Student: This site on a bacterial phytanoyl-CoA dioxygenase family protein sets a cluster of arginines beside nonpolar and aromatic patches. How can a 74-residue minibinder satisfy both kinds of surface?

The target is: MTPEAVLTHQARVLSQGQRESYFSKGYVVVEAMFGPGELAAIRTVVHEFIERSKQETCSGEVFDLAPGHSADSPRLRRLRRPHQHHPLFWKIASGVLADVAADLVGPDVVFHHSKLNFKWNDGHDQVDWHQDIQFYPNSNYSPVTIGLLL

The starting binder is: PGLWYRRPPSAAELRRLIAHLRAERDRYREARRNYTGSSWDVISDLDYEIEELDDVIEEAEEELEEAEEAEARQ

A model of the two together, with the target as the first chain:
Amino acid sequence: MTPEAVLTHQARVLSQGQRESYFSKGYVVVEAMFGPGELAAIRTVVHEFIERSKQETCSGEVFDLAPGHSADSPRLRRLRRPHQHHPLFWKIASGVLADVAADLVGPDVVFHHSKLNFKWNDGHDQVDWHQDIQFYPNSNYSPVTIGLLL
Amino acid sequence: PGLWYRRPPSAAELRRLIAHLRAERDRYREARRNYTGSSWDVISDLDYEIEELDDVIEEAEEELEEAEEAEARQ
Repeated sequence: MTPEAVLTHQARVLSQGQRESYFSKGYVVVEAMFGPGELAAIRTVVHEFIERSKQETCSGEVFDLAPGHSADSPRLRRLRRPHQHHPLFWKIASGVLADVAADLVGPDVVFHHSKLNFKWNDGHDQVDWHQDIQFYPNSNYSPVTIGLLL
Repeated sequence: PGLWYRRPPSAAELRRLIAHLRAERDRYREARRNYTGSSWDVISDLDYEIEELDDVIEEAEEELEEAEEAEARQ
């Protein structure tokens, strides 16, 4: 769907200025998408998965573990398909983020996949993470990736 | 859940989606073939994207068969 066609559909979440910025620059940053309670719930779930990963010795269906991974030197690289492993991740993907995607690429969107990426410090005792969530429009197949930084 | 739709796509829409996904998978496969380094992160990232595209393409092909059958009955 062309940018002009997308703009004729009523936005669910974004302002018209945010949509126009995306079309001119190729990205948009949206702040304060989640309230403090929602953020706390997301962080709690992610932290639980991080701790579970320390009990694993090799990669599997849930975790990609980089070489040298152990409880004392964690190297969790990726939580695979988070929407399949906890209902909170599907609630996030299918809710407000799907509405943001529709506001950018058209009202009919297809969820493609998501992943959580992890980056450990040199001492492997602190970790940063973010989630990538990808959608495609039915009509023009110009995908959008939403980066969730918490 | 696999692919998620707000409305079921037509057979024509699914054909275009599958063609696009296959082109994307070809680009990742080419990047993987051309990578001569040893970074575990690079290899793991490329393999993950290819695997996800394999799964999504398979699901979309199944949906296409259903859409084609339904439209043939109309």

Tutor: It lays its N-terminal loop near target W90 and V110, its first helix against target Y136 and Y141, and its second helix along target R77, R78, R80 and R81. Every structure and binding effect here is computed, with no experimental measurement behind it. Each candidate carries substitutions in the binder and is compared with the parent sequence, the best design so far.

Student: Binder L17 touches target Y141, D45 pairs with target R77 and R78, and E51 with target R80. What does L17K/D45T/E51P do to affinity?

Tutor: Predicted affinity falls sharply, and the binder has no reliable placement. Removing acids that face arginines and putting proline in a helix could both contribute.

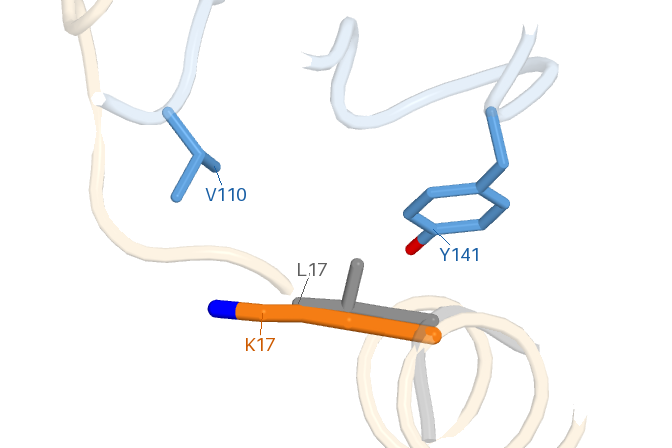
L17K laid onto the parent's pose near target V110 and Y141, with the old side chain gray, the new one orange and target residues blue. These views use one predicted model apiece and draw its polar contacts as dashes; only those that persist from model to model count as bonds in the text.

Student: Binder R16 and L17 rest on target Y141, and L53 on target H112. Does R16A/L17F/L53H hold on as well?

Tutor: Yes, and better, according to the prediction. A16 and H53 keep those contacts, while F17 reaches target V110 and Y136 as well as Y141. The ring may fill this patch more fully, though no substitution is isolated. This becomes the parent sequence.

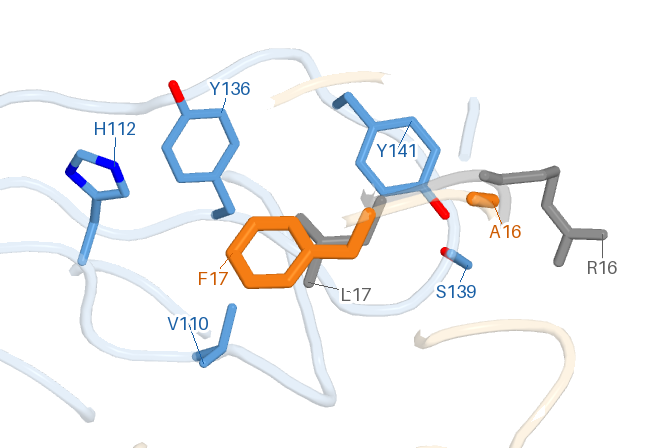
L17F and R16A with target V110, Y136 and Y141.

Student: Binder R6 pairs with target D99 and makes a backbone hydrogen bond to V109, R7 pairs with target D108, and H53 touches target H112. Is R6L/R7Y/H53L a gain-of-binding variant?

Tutor: No, the predicted loss is large. L53 still meets target H112, but L6 and Y7 merely rest on target D108, and binder W4 loses its backbone bond to target F111. Without its salt bridges, the loop may be poorly anchored.

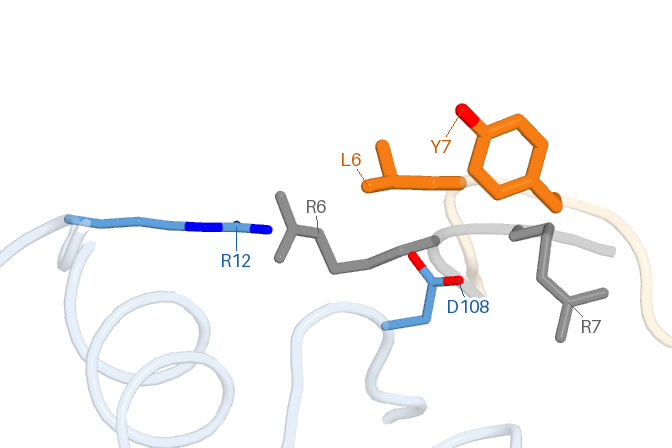
R6L and R7Y by target R12 and D108, with the old binder laid onto the new pose.

Student: Binder D45 pairs with target R77 and R78, Y48 lies against target R78, R80 and K115, and E49 pairs with that lysine. How does D45L/Y48E/E49Q affect affinity?

Tutor: Computed affinity drops steeply, with no dependable pose. The new glutamate apparently cannot make up for the lost ring and neighboring acids.

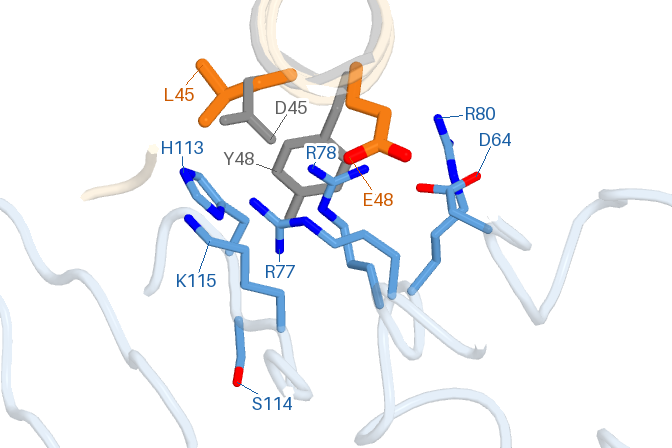
Y48E and D45L laid onto the parent's pose near target R77, R78, R80 and K115.

Student: Binder L3 touches target V110, L21 touches target H112, and E52 pairs with target R81. Does L3F/L21K/E52D keep its grip?

Tutor: No, its modelled grip is far weaker. F3 takes over binder W4's place at target W90, A98 and F111, suggesting that the loop slips along the surface. K21 and D52 hydrogen-bond to target H112, but the shorter acid gives up the R81 salt bridge.

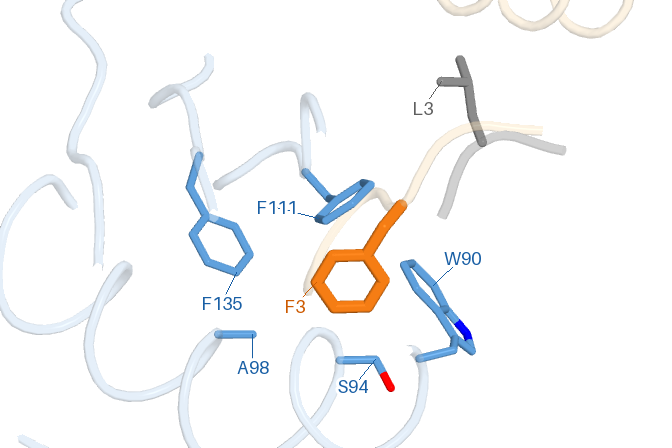
L3F among target W90, S94, A98 and F111, with the old binder laid onto the new pose.

Student: Binder E13 has a backbone-mediated hydrogen bond with target Y141, A16 touches the same residue, and D45 pairs with target R77 and R78. Does E13D/A16D/D45S gain binding?

Tutor: No, it is predicted to lose a great deal, and its placement is uncertain. Serine cannot balance the arginines' charge, and the new aspartates may also weaken the first helix.

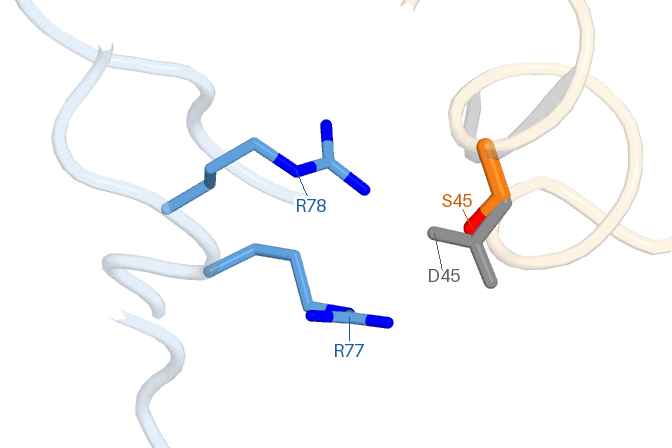
D45S laid onto the parent's pose beside target R77 and R78.

Student: Binder Y5 touches target V110, F17 spans target V110, Y136 and Y141, and Y48 lies against target R78, R80 and K115. What is the effect of Y5R/F17L/Y48D?

Tutor: Expected affinity decreases greatly, and no trustworthy pose emerges. Aromatic rings disappear from the loop and both helices at once, so the cause cannot be localized.

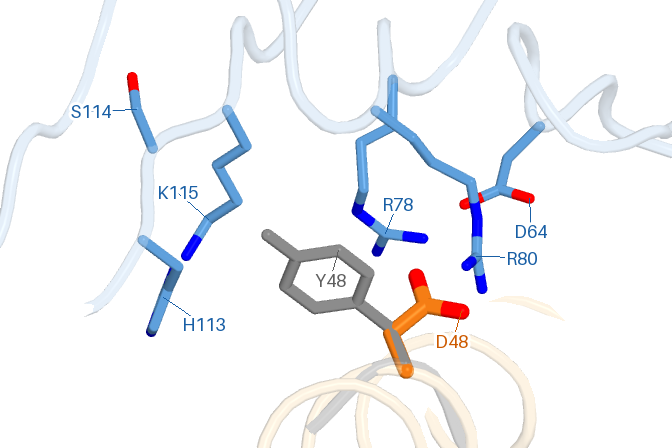
Y48D laid onto the parent's pose near target R78, R80 and K115.

Student: Binder W40 covers target L65, A66, P67 and R77, while E51 pairs with target R80. Does W40Y/E51I hold on as well?

Tutor: No, less well in the model. Y40 hydrogen-bonds to the backbone of target L65 and keeps the other contacts, but I51 only grazes target R80. The smaller ring or the missing salt bridge could be responsible.

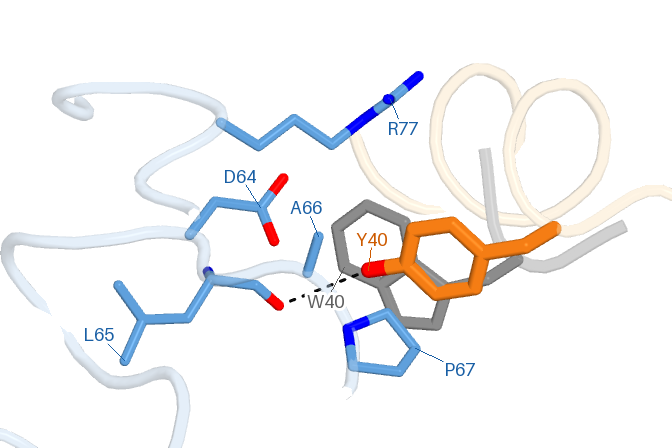
W40Y with target L65, A66, P67 and R77.

Student: Binder P9 brushes target N138, W40 covers target L65 to P67 and R77, and Y48 meets target R78, R80 and K115. Is P9N/W40L/Y48S a gain?

Tutor: No, the computed loss is severe, and the binding arrangement is unresolved. Leucine and serine probably cannot replace the broad faces that aromatic rings offer to proline and arginine.

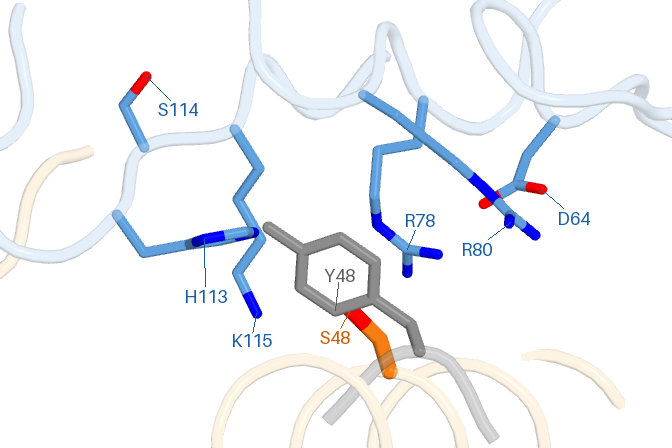
Y48S near target R78, R80 and K115.

Student: Binder R6 pairs with target D99 but sits near the like-charged R12. E13 bonds with target Y141, and L21 touches target H112. What does R6M/E13Q/L21F do?

Tutor: Predicted affinity decreases. M6 fits against target A98, A102 and V109, shedding both the repulsion and the salt bridge, and Q13 only skims target N138. F21 reaches target Y136 while binder F17 and E24 lose it, so the added ring may crowd its neighbors.

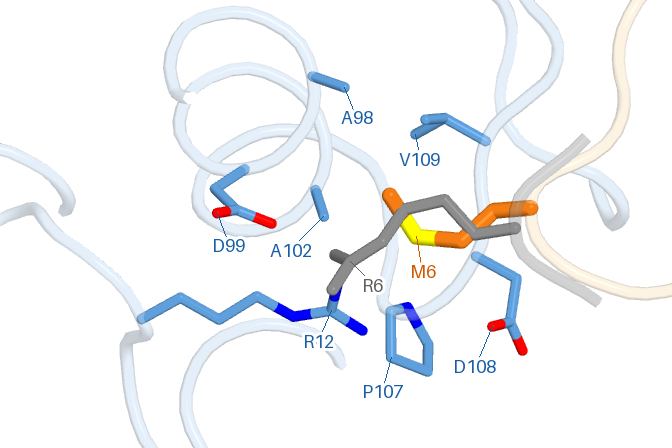
R6M with target R12, A98, D99, A102 and V109.

Student: Binder P8 grazes target N138, Y48 meets target R78, R80 and K115, and E52 pairs with target R81. Does P8Q/Y48E/E52Q hold as firmly?

Tutor: No, far less firmly by prediction. Q8 has no lasting contact, E48 keeps only target R78, and Q52 trades its salt bridge for hydrogen bonds to target H113 and S114. The loop also loses backbone bonds. Glutamate seems to cover too little of the tyrosine's surface.

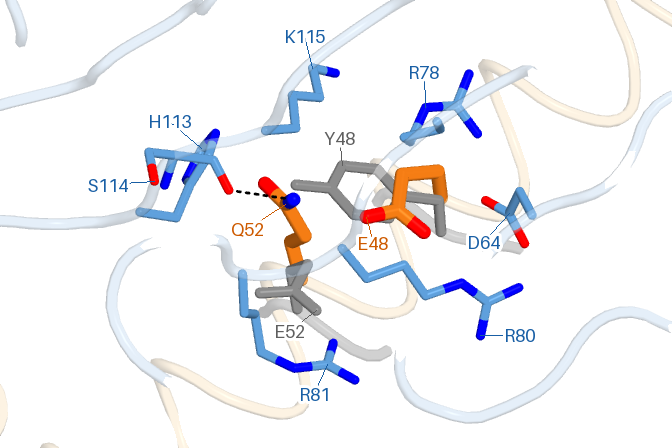
Y48E and E52Q with target R78, R80, R81, H113 and S114.

Student: Binder F17 spans target V110, Y136 and Y141, W40 covers target L65 to P67 and R77, and V56 touches target H112. Does F17L/W40Y/V56I gain binding?

Tutor: No, it loses modelled binding. I56 adds target H113, but L17 keeps only target Y136, and Y40, again bonded to the L65 backbone, leaves target R77. Reduced coverage at either position is a plausible cause.

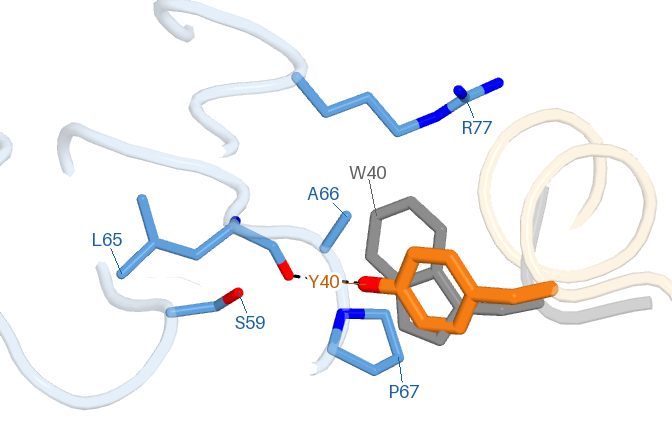
W40Y beside target L65, A66, P67 and R77.

Student: Binder E13 bonds with target Y141, and F17 touches it along with V110 and Y136. How does E13Y/F17K change affinity?

Tutor: Computed affinity goes down. Y13 rests against target Y141, but K17 hardly reaches it. Lysine seems to give up the ring's packing without finding a polar partner.

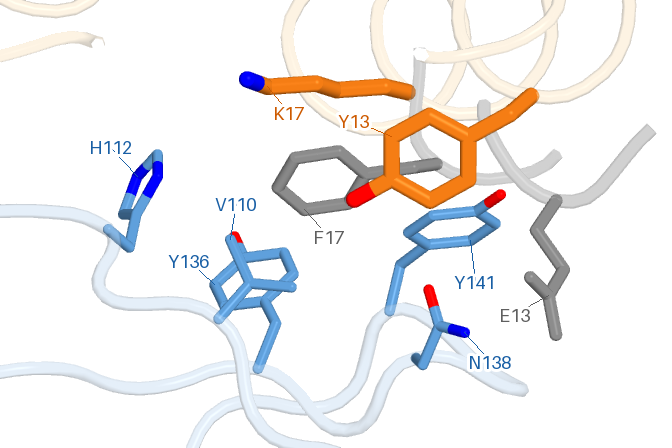
E13Y and F17K with target V110, Y136 and Y141.

Student: Binder R6 pairs with target D99, P8 brushes target N138, and S44 hydrogen-bonds to target R78. Does R6F/P8A/S44V hold on as well?

Tutor: No, it is expected to hold much less well. F6 makes broad contact from target A98 to V109 but cannot form a salt bridge, A8 stays peripheral, and V44 has no hydroxyl for target R78. Nonpolar contact apparently fails to repay the lost polar bonds.

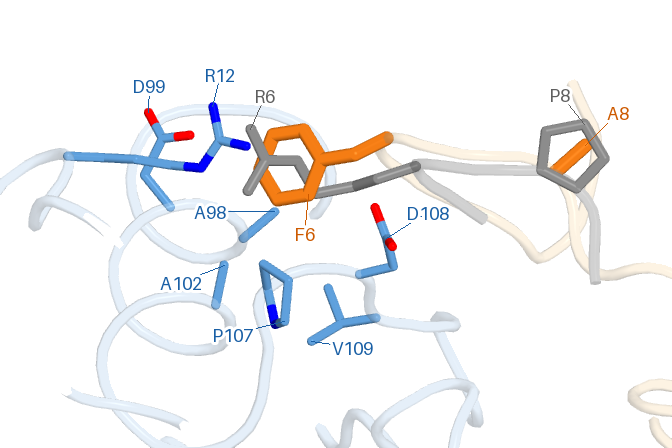
R6F and P8A with target R12, A98, D99 and V109.

Student: Binder Y48 lies against target R78, R80 and K115, and E52 pairs with target R81. Is Y48E/E52D a gain-of-binding variant?

Tutor: No, predicted binding collapses, leaving no credible pose. The candidate is more acidic, which suggests that this basic patch needs shape and reach as well as opposite charge.

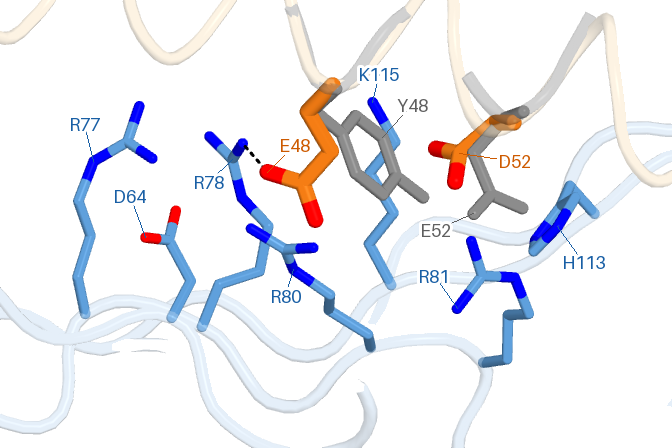
Y48E and E52D laid onto the parent's pose near target R78, R80, R81 and K115.

Student: Binder H20 touches target Y136 and Y141, and L21 touches target H112. What is the effect of H20N/L21Q?

Tutor: Modelled affinity decreases. N20 keeps only target Y141, Q21 hydrogen-bonds to target H112 and Y136, and binder H53 loses H112. The new bonds may be worth less than the packing they replace.

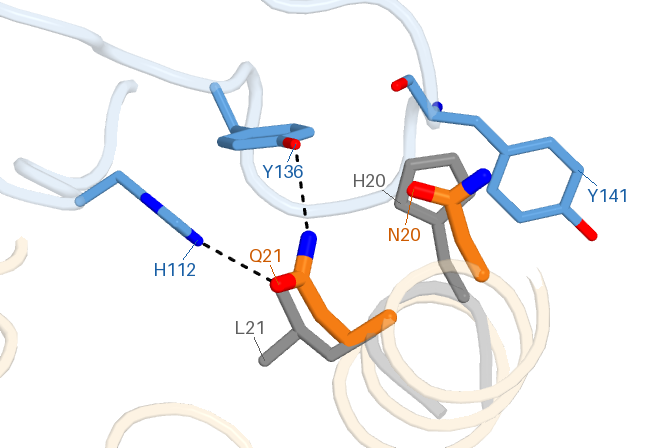
H20N and L21Q with target H112, Y136 and Y141.

Student: Binder E13 bonds with target Y141, and F17 spans target V110, Y136 and Y141. Does E13R/F17N still hold on?

Tutor: Yes, and the prediction has it holding better. R13 lies along target N138 to N140 and bonds to the S139 backbone, while N17 bonds to the backbone of target N138 and Y141. Satisfying this loop's backbone may outweigh the lost ring and the bonds that binder W4 and R6 give up, though the credit cannot be divided. This becomes the parent sequence.

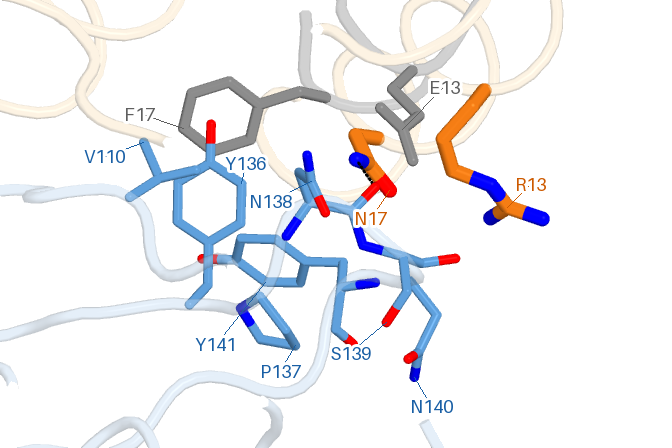
F17N and E13R with target N138, S139, N140 and Y141.

Student: Binder N17 makes those backbone bonds, D41 touches target R77, and E58 has no persistent contact. Does N17Y/D41R/E58A gain binding?

Tutor: No, the computed loss is large. Y17 touches target V110 and Y136, but the asparagine's bonds vanish, as does binder R13's bond to target S139. A58 remains out of contact. Since phenylalanine served at position 17 earlier, the ring alone may not explain this; R41 also puts positive charge beside target R77.

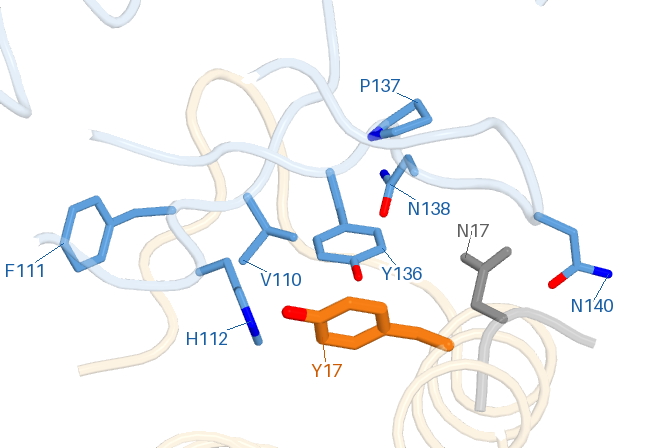
N17Y with target V110, Y136 and N138.

Student: Binder Y5 touches target V110 and N138, and D45 pairs with target R77 and R78. What does Y5H/D45I do to affinity?

Tutor: Predicted affinity falls heavily, and the binder cannot be placed with confidence. That happens in every candidate replacing D45, which points to its salt bridges, although it is never changed alone.

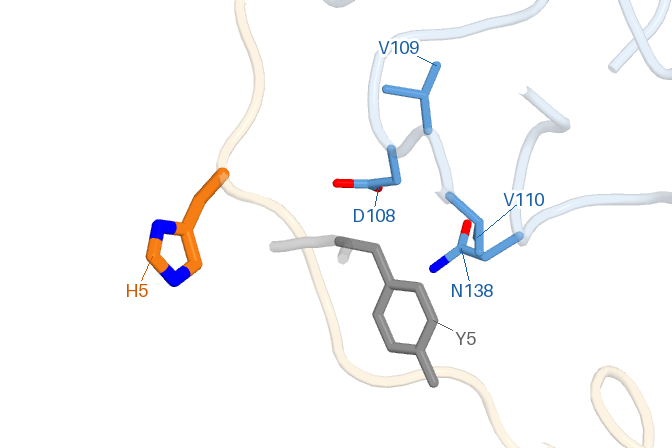
Y5H laid onto the parent's pose near target V110 and N138.

Student: Which design is best overall?

Tutor: The one carrying E13R/R16A/L17N/L53H relative to the start. It is predicted to bind far better than the starting binder, with a confidently modelled interface.

Its sequence is: PGLWYRRPPSAARLRANIAHLRAERDRYREARRNYTGSSWDVISDLDYEIEEHDDVIEEAEEELEEAEEAEARQ

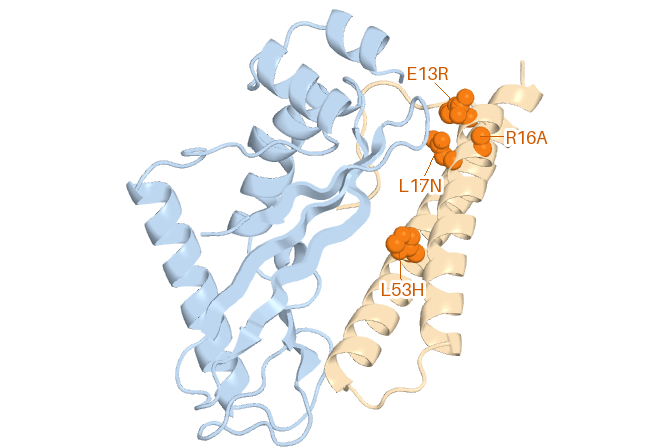
The final complex, with the target pale blue, the binder pale orange and side chains that differ from the start as orange spheres.

Student: So what does this target want from a binder?

Tutor: With the caution that substitutions always come in groups, the predictions favor a second helix that meets the target's basic cluster with both acids and rings. That means binder D45 for target R77 and R78, glutamates at 49, 51 and 52 for target K115, R80 and R81, and a hydroxyl at 44. Binder Y48 lies among those basic side chains, and W40 covers target L65 to P67.

On the first helix, they favor R13 and N17 bonding to the target's backbone around N138 to Y141, with H20 and L21 against the nearby rings. In the binder's loop, they favor keeping W4, Y5 and the arginines at 6 and 7. They disfavor removing the charge at 45, replacing the ring at 48 with an acid or serine, shortening E52, putting lysine at 17, and placing positive charge beside target R77.